The target is an XRE family transcriptional regulator from an unclassified Caudoviricetes virus, possibly just one domain of the protein. The site is mostly helical and rich in lysine and arginine.

Target sequence: MGVLKIKEAIEMAKSKGVKITQMKIARKIWPDSTPAAQRVNMYNLVNGETARVSPDWIKIISEECGVTADFLLGINKDE

The binder is an antibody Fv, and its starting sequence is: VH: EVQLVESGGGLIQPGGSLRLSCAASGLTISDDIMSWVRQAPGKGLEWVSVIYTDGYIFYADSVKGRFTISRDNSKNTLYLQMNSLRAEDTAVYYCARYHYDDHSWGQGTLVTVSS VL: DIQMTQSPSSLSASVGDRVTITCQASQDDSLELNWYQQKPGKAPKLLIYDDDELYTGVPSRFSGSGSGTDFTFTISSLQPEDIATYYCQQIAINSFTFGQGTRLEIK

Predicted structure:
Amino acid sequence: MGVLKIKEAIEMAKSKGVKITQMKIARKIWPDSTPAAQRVNMYNLVNGETARVSPDWIKIISEECGVTADFLLGINKDE
Amino acid sequence: EVQLVESGGGLIQPGGSLRLSCAASGLTISDDIMSWVRQAPGKGLEWVSVIYTDGYIFYADSVKGRFTISRDNSKNTLYLQMNSLRAEDTAVYYCARYHYDDHSWGQGTLVTVSS
Amino acid sequence: DIQMTQSPSSLSASVGDRVTITCQASQDDSLELNWYQQKPGKAPKLLIYDDDELYTGVPSRFSGSGSGTDFTFTISSLQPEDIATYYCQQIAINSFTFGQGTRLEIK
């Protein structure tokens, strides 16, 4: 799995006035994890170091940032 | 109620060693990110070290190789072992818990490194 | 280590004024950006966490904003009890670096 475009999605959302951060996303993806685990998991996800990425995580990021799953995956389609 | 109490500060000569303790109550230190922060007299805050719940540890460049953060979960206590102390290590040392619902600091313990 | 450049280093304002303090990170590595208030002889108190979230019990006149490397802290209407030094702190995975602080005084 390549690097998800999470930072880019956050910047796009912020340009539209959405209050979103990596840690706000992490709290939604891993609500049952400690804050420390959330930080580590988000760091790994942003840097492409996560071994298995859940489709549910991609859905959450897509919804929170207002981007498509294809955008996050780096799939360049004619939209 | 969450409390963090630092101890072990005092006067030490340059090159000496000192171990600081931070006893926690009302929380389990292994469940949170724990950190040491120092403040030299009349100066700003300087981050020293952090230990994550999974045991990853990071240090500021200024103390790397001389200071060691650790914890003893059976005593619910965080430690900072300070070796090869220098005059510029003189500061009040705080322990801090990083948690979005309950962010806590101790009252600090003074370390003075002077000949 | 990441450097945090905080501006201004000191500031004097009147009760009721809008006060703005900025921080700039040397790298865009922030997981979150926090703001603290410290009064003489006391440990710091968290005011704002995760860039823009108000910590429990903190008055709503305090706010944070910004992203990436550029962050802003605002007091919308300065009160006498706001005399303190204010610090930003970048929380990255491997460092928790503070800005050098801003001393705030009331005219």

All structures and binding effects here are computed, not measured, and may be mistaken. Numbering is sequential along each chain. Binder residues are marked HC (heavy chain) or LC (light chain), and unmarked residues belong to the target.

At the outset, LC D50, D51, D52 and E53 in CDR-L2 face K14, K19, T21, K24 and R27. CDR-L1 meets K7, M23 and R39, CDR-L3 lies over R39, V40 and Y43, and the heavy chain covers R27, P35, A36 and R39.

What does LC I93->L do in CDR-L3? The design ranks about level with the start, which remains the current lead. Isoleucine rests against R39, V40 and Y43, while leucine reaches only R39 and V40, and LC D50 loses its salt bridge to K24. A similar branched, hydrophobic side chain seems to serve about equally well.

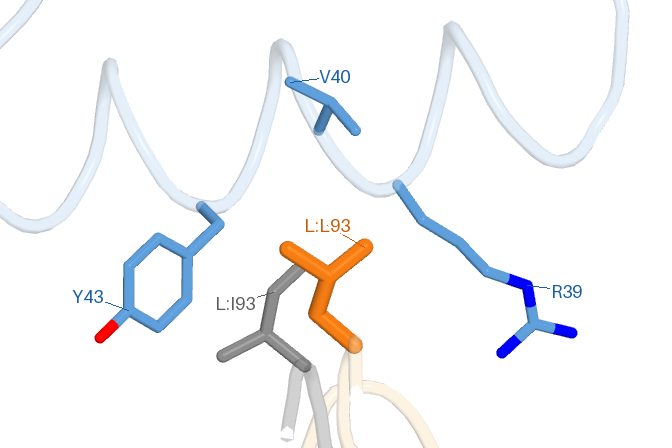
LC I93->L beside target R39, V40 and Y43, with the old side chain gray, the new one orange and the target's residues blue. Here and below, any dashes link polar atoms that lie close in one sampled model; the description keeps to bonds found in a majority of the models.

How does LC E32->Y fare in CDR-L1? It ranks lower. The glutamate lies against M23 and forms a salt bridge with R39, whereas the tyrosine design cannot be placed reliably. Lost charge or added bulk could be responsible.

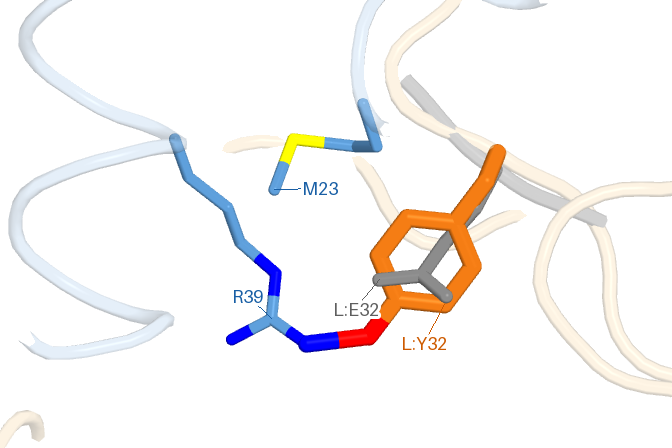
LC E32->Y with target M23 and R39.

What about HC Y98->D in CDR-H3? The modelled interface improves, and this design becomes the current lead. The tyrosine has no consistent contact with the target, but aspartate forms a salt bridge with R39, and LC I91 now touches that arginine too. An arginine can engage several carboxylates, so HC D98 plausibly complements LC E32.

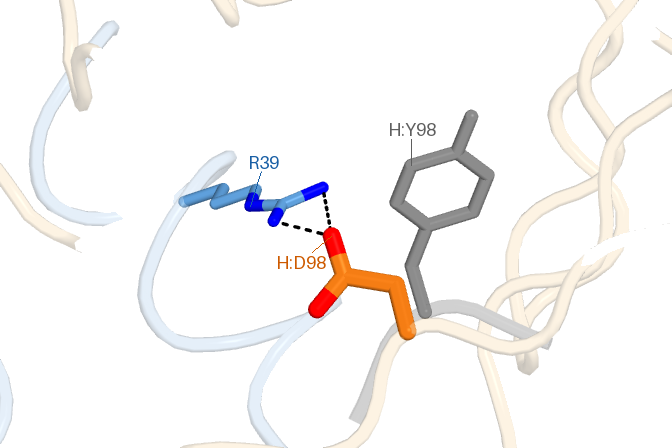
HC Y98->D with target R39.

What happens when HC Y100->A in CDR-H3 is combined with LC D51->P in CDR-L2? The pair is predicted to weaken binding. Alanine gives up the tyrosine's contacts with R27 and P35. Proline still touches T21 but cannot keep the aspartate's salt bridge to K14, whose hydrogen bond also shifts from the LC G66 backbone to LC S67. Either mutation could carry the cost.

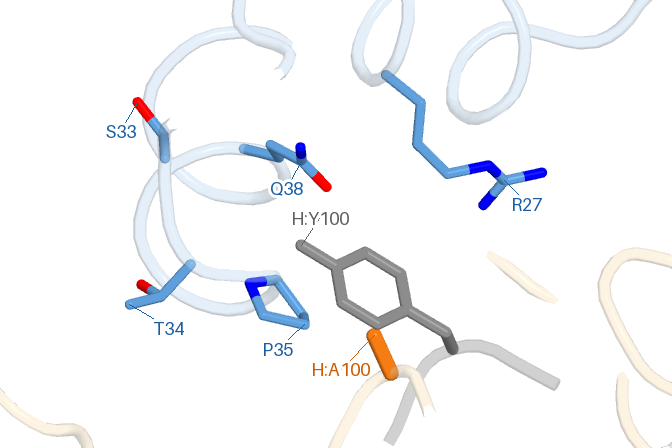
HC Y100->A with target R27, P35 and nearby residues.

How does the model respond to LC D50->P in CDR-L2? The design ranks far lower. The aspartate hydrogen-bonds to T21 and forms salt bridges with K24 and R27, with a backbone hydrogen bond to K24 as well. With proline, no dependable binding arrangement emerges. It removes the carboxylate and constrains the backbone, and both may matter.

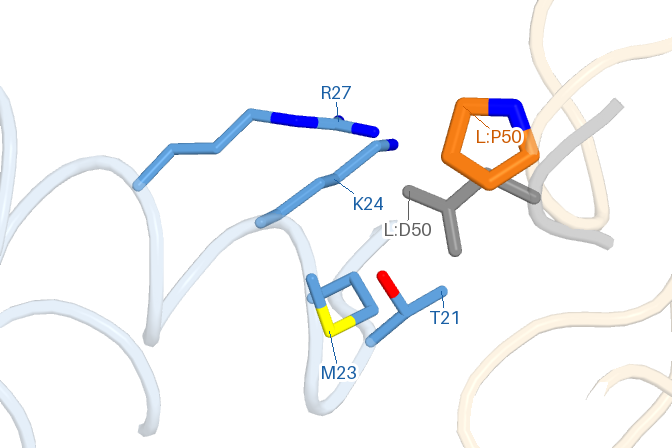
LC D50->P with target T21, M23, K24 and R27.

And HC D98->W? Predicted binding weakens sharply. Tryptophan cannot form the salt bridge to R39, and the model no longer settles on a placement. Since the original tyrosine was accommodated without that bridge, the larger ring may also crowd the site.

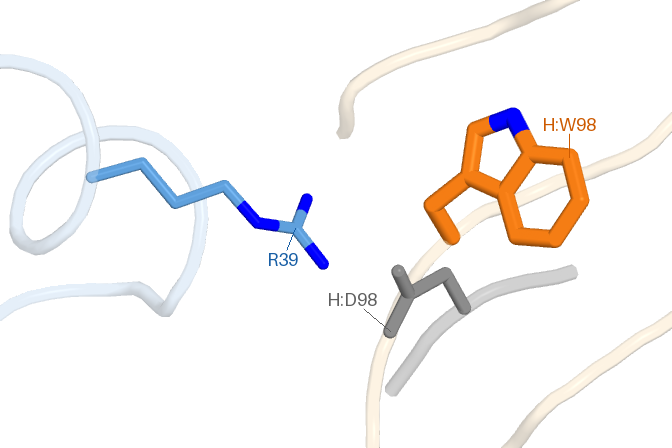
HC D98->W with target R39.

What comes of pairing LC L31->F in CDR-L1 with LC D50->S? This design ranks far below the current lead. The leucine sits against M23, R39 and M42, and the aspartate links T21, K24 and R27, but the new design's position is too uncertain to assign contacts. Phenylalanine may be too bulky, or serine a poor substitute for a charge; the pair cannot tell us which.

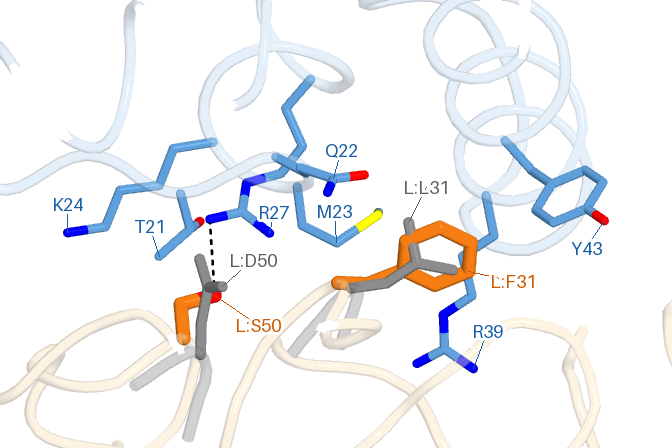
LC L31->F and LC D50->S with target T21, M23, K24, R27, R39 and Y43.

Where does LC I93->M leave the design? It ranks lower. Methionine keeps V40 and Y43 but loses R39. Both isoleucine and leucine touch that arginine, suggesting that a branched side chain fits here better than a flexible, unbranched one.

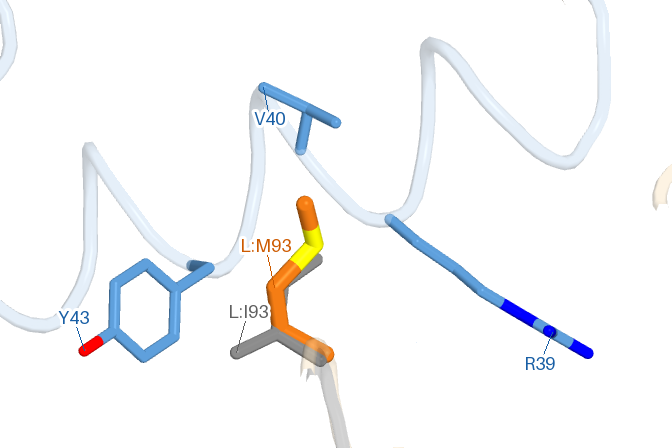
LC I93->M with target R39, V40 and Y43.

What is the effect of LC E53->W in CDR-L2? The modelled interface deteriorates. In the current lead, the glutamate forms salt bridges with K19 and K24. Tryptophan lies against K24 and R27, but that surface contact apparently does not repay the lost charge pairing.

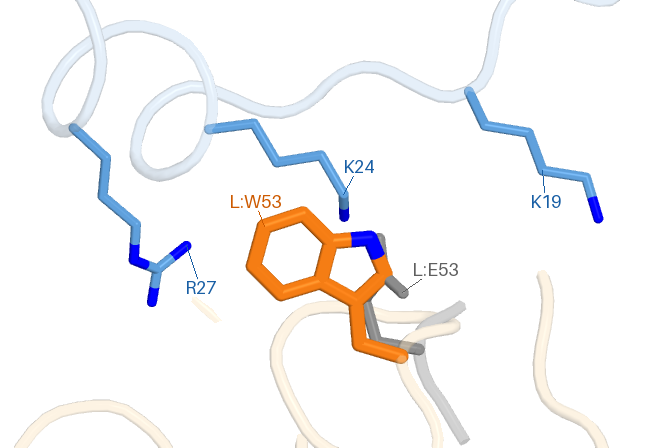
LC E53->W with target K19, K24 and R27.

How do HC G55->R in CDR-H2 and LC L31->I perform together? The design ranks far higher and takes over as the current lead. Neither glycine nor arginine at HC 55 holds a contact with the target. Isoleucine keeps the leucine's contacts with M23 and R39 but drops M42. LC S30 gains a backbone hydrogen bond to Q22, while the HC T53 contact with A36 and the LC D50 backbone bond to K24 disappear. CDR-L1 may be better seated, but the contacts hardly explain so large a gain, and neither mutation can be credited alone.

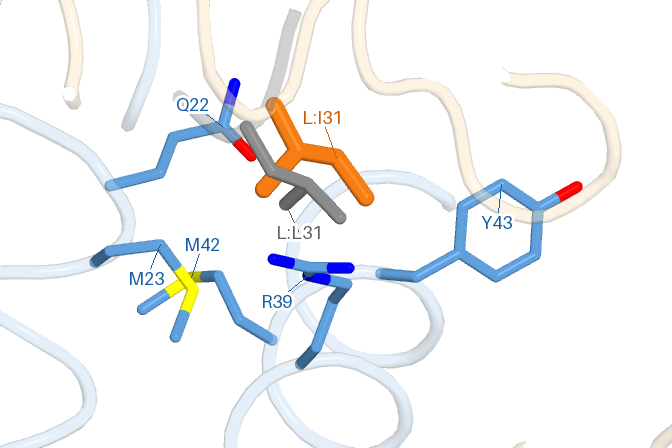
LC L31->I with target Q22, M23, R39, M42 and Y43.

What does HC H99->D bring to CDR-H3? It is predicted to weaken binding. Histidine grazes P35, while aspartate finds no lasting partner. HC Y100 gains a hydrogen bond to R27 and LC D50 regains its backbone bond to K24, but the LC S30 bond to Q22 goes, as do the salt bridges from LC D28 to K7 and LC E53 to K19. LC D28 also ends up near the like-charged E11. An extra acid without a partner seems to offer little, even on this basic site.

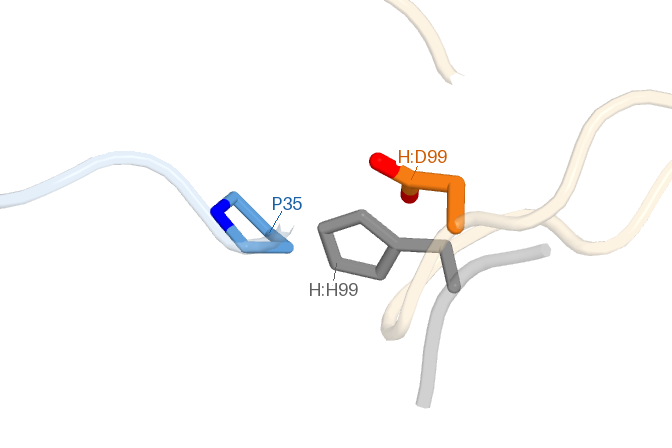
HC H99->D with target P35.

How about HC Y56->F in CDR-H2 with LC I31->S? The modelled interface deteriorates badly. Phenylalanine touches V40 just as tyrosine does, but serine only skims T21, Q22, M23 and R39, where isoleucine rests firmly on the last two. The light chain's links to K7, K19 and Q22 also go. Lost hydrophobic bulk at LC 31 is the likelier cause, though it is not tested alone.

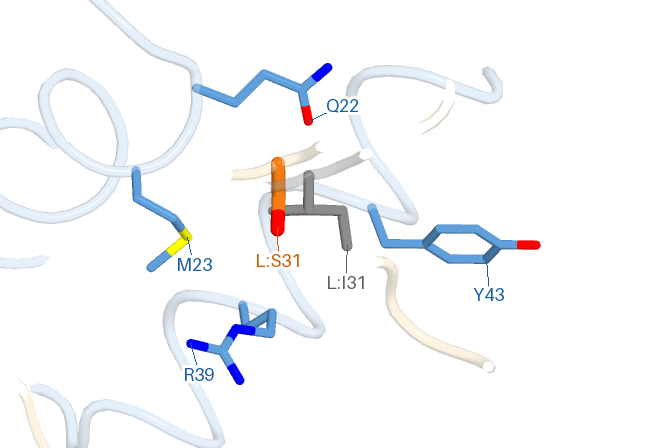
LC I31->S with target Q22, M23, R39 and Y43.

What if HC H99->D comes with LC E32->Q? The design ranks lower. The aspartate only brushes P35, like the histidine. Glutamine stays against M23 but turns the salt bridge with R39 into a hydrogen bond. LC I31 loses R39, and the links to K7 and Q22 break. Because HC H99->D already ranks lower by itself, the glutamine's own effect is unclear.

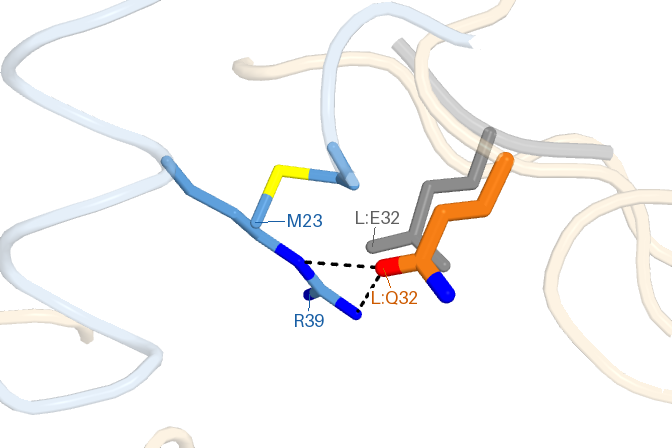
LC E32->Q with target M23 and R39.

And HC H99->D together with HC F58->Y in CDR-H2? Predicted binding again weakens. Neither ring at HC 58 engages the target, and the aspartate loses the slight touch on P35. The LC I31 contact with R39 and the links to K7 and Q22 vanish here too. The added hydroxyl evidently does not offset the aspartate.

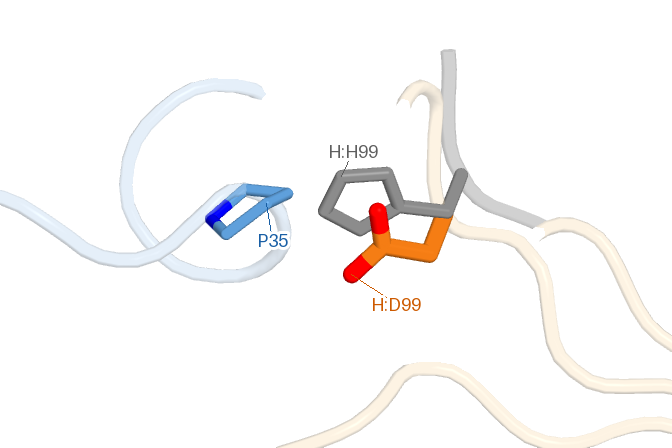
HC H99->D with target P35.

What does HC Y100->F change on its own? The ranking hardly moves, and the current lead stays. Tyrosine leans on R27, whereas phenylalanine just grazes P35. The hydroxyl appears dispensable.

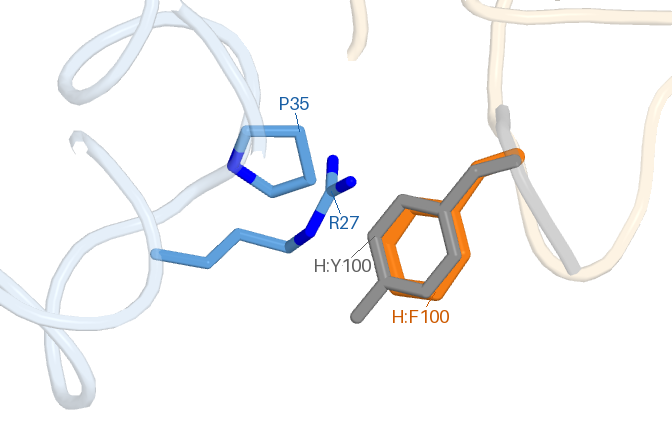
HC Y100->F with target R27 and P35.

How does HC Y100->H compare? It also ranks about the same and is not carried forward. Histidine touches R27 and P35 only lightly, and LC E53 loses its bridge to K19. This position seems to accept different rings without needing close contact with R27.

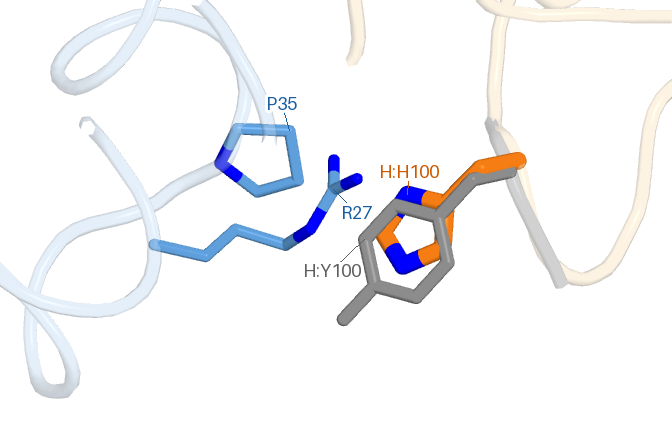
HC Y100->H with target R27 and P35.

What follows from LC E53->D? Predicted binding is essentially unchanged, so the glutamate stays. Aspartate keeps the salt bridges to K19 and K24, though it no longer lies along K24. Elsewhere, HC H99 settles against P35 and LC D28 loses its bridge to K7. Set beside the tryptophan result, this suggests that charge matters more than length here.

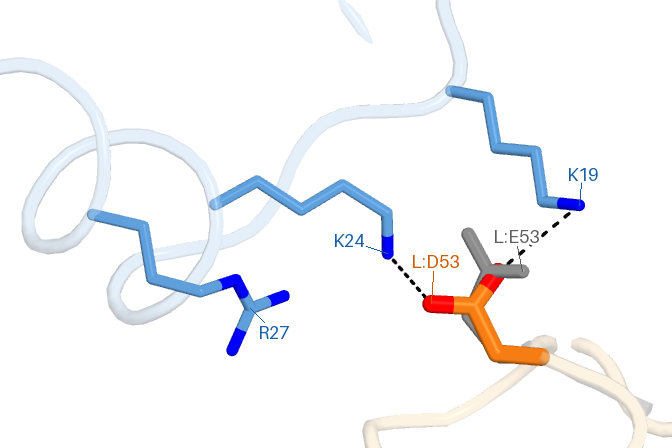
LC E53->D with target K19, K24 and R27.

What does HC H103->P do in CDR-H3? It is predicted to strengthen binding, and the design becomes the current lead. Neither histidine nor proline holds any contact with the target. However, HC H99 now rests against P35, HC Y100 reaches M23, and HC Y52 shifts from A36 to V40, while the salt bridges from LC D28 to K7 and LC D50 to R27 are lost. Proline restricts the backbone, so it may act indirectly by shaping the loop.

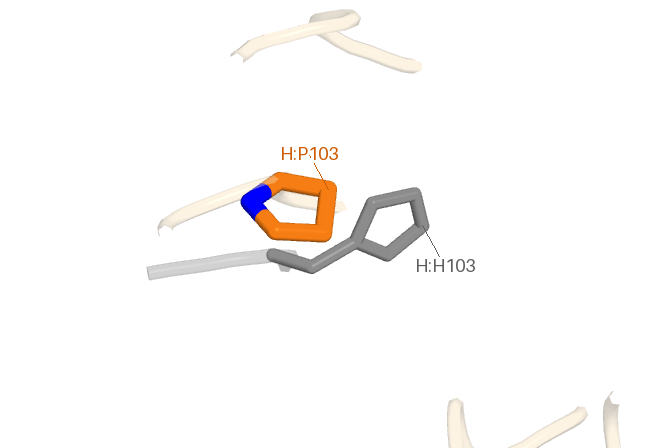
HC H103->P, with no target residue close enough to be drawn.

This design is the best overall. It carries HC G55->R, HC Y98->D, HC H103->P and LC L31->I, ranks far higher than the start, and has a confidently predicted interface.

Final sequence: VH: EVQLVESGGGLIQPGGSLRLSCAASGLTISDDIMSWVRQAPGKGLEWVSVIYTDRYIFYADSVKGRFTISRDNSKNTLYLQMNSLRAEDTAVYYCARDHYDDPSWGQGTLVTVSS VL: DIQMTQSPSSLSASVGDRVTITCQASQDDSIELNWYQQKPGKAPKLLIYDDDELYTGVPSRFSGSGSGTDFTFTISSLQPEDIATYYCQQIAINSFTFGQGTRLEIK

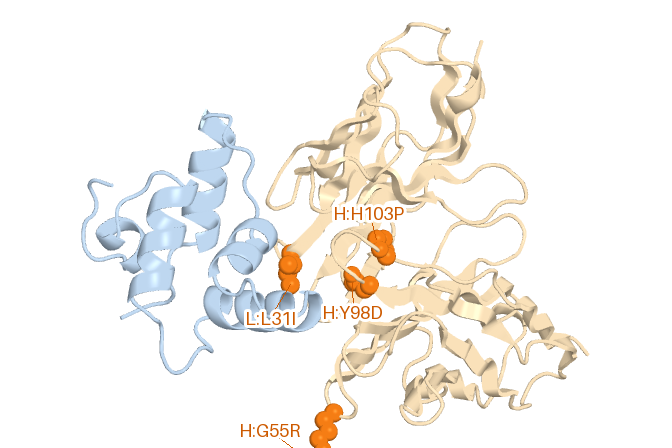
The whole final complex, with the target pale blue, the binder pale orange and side chains that differ from the start as orange spheres.

For this target, the predictions favor a binder that surrounds R39 with both charge and hydrophobic surface. HC D98 and LC E32 supply the carboxylates. Branched hydrophobic side chains cover M23, R39, V40 and Y43: isoleucine at LC 31, and isoleucine or leucine at LC 93. HC I33, Y52 and Y56 add contacts along the same helix. They also favor an acidic CDR-L2 facing K14, K19, T21 and K24, with aspartate kept at LC 50 and either acid at LC 53. Tyrosine, phenylalanine and histidine all suit HC 100. Away from direct contact, proline at HC 103 is favored, as is arginine at HC 55 in combination with LC I31.

The predictions argue against large aromatics in place of the acids at HC 98, LC 32 and LC 53, and against proline at LC 50, methionine at LC 93 and aspartate at HC 99. Phenylalanine or serine at LC 31 is also suspect, though each appears only alongside another mutation. Acids are favored where a lysine or arginine is within reach to pair with them.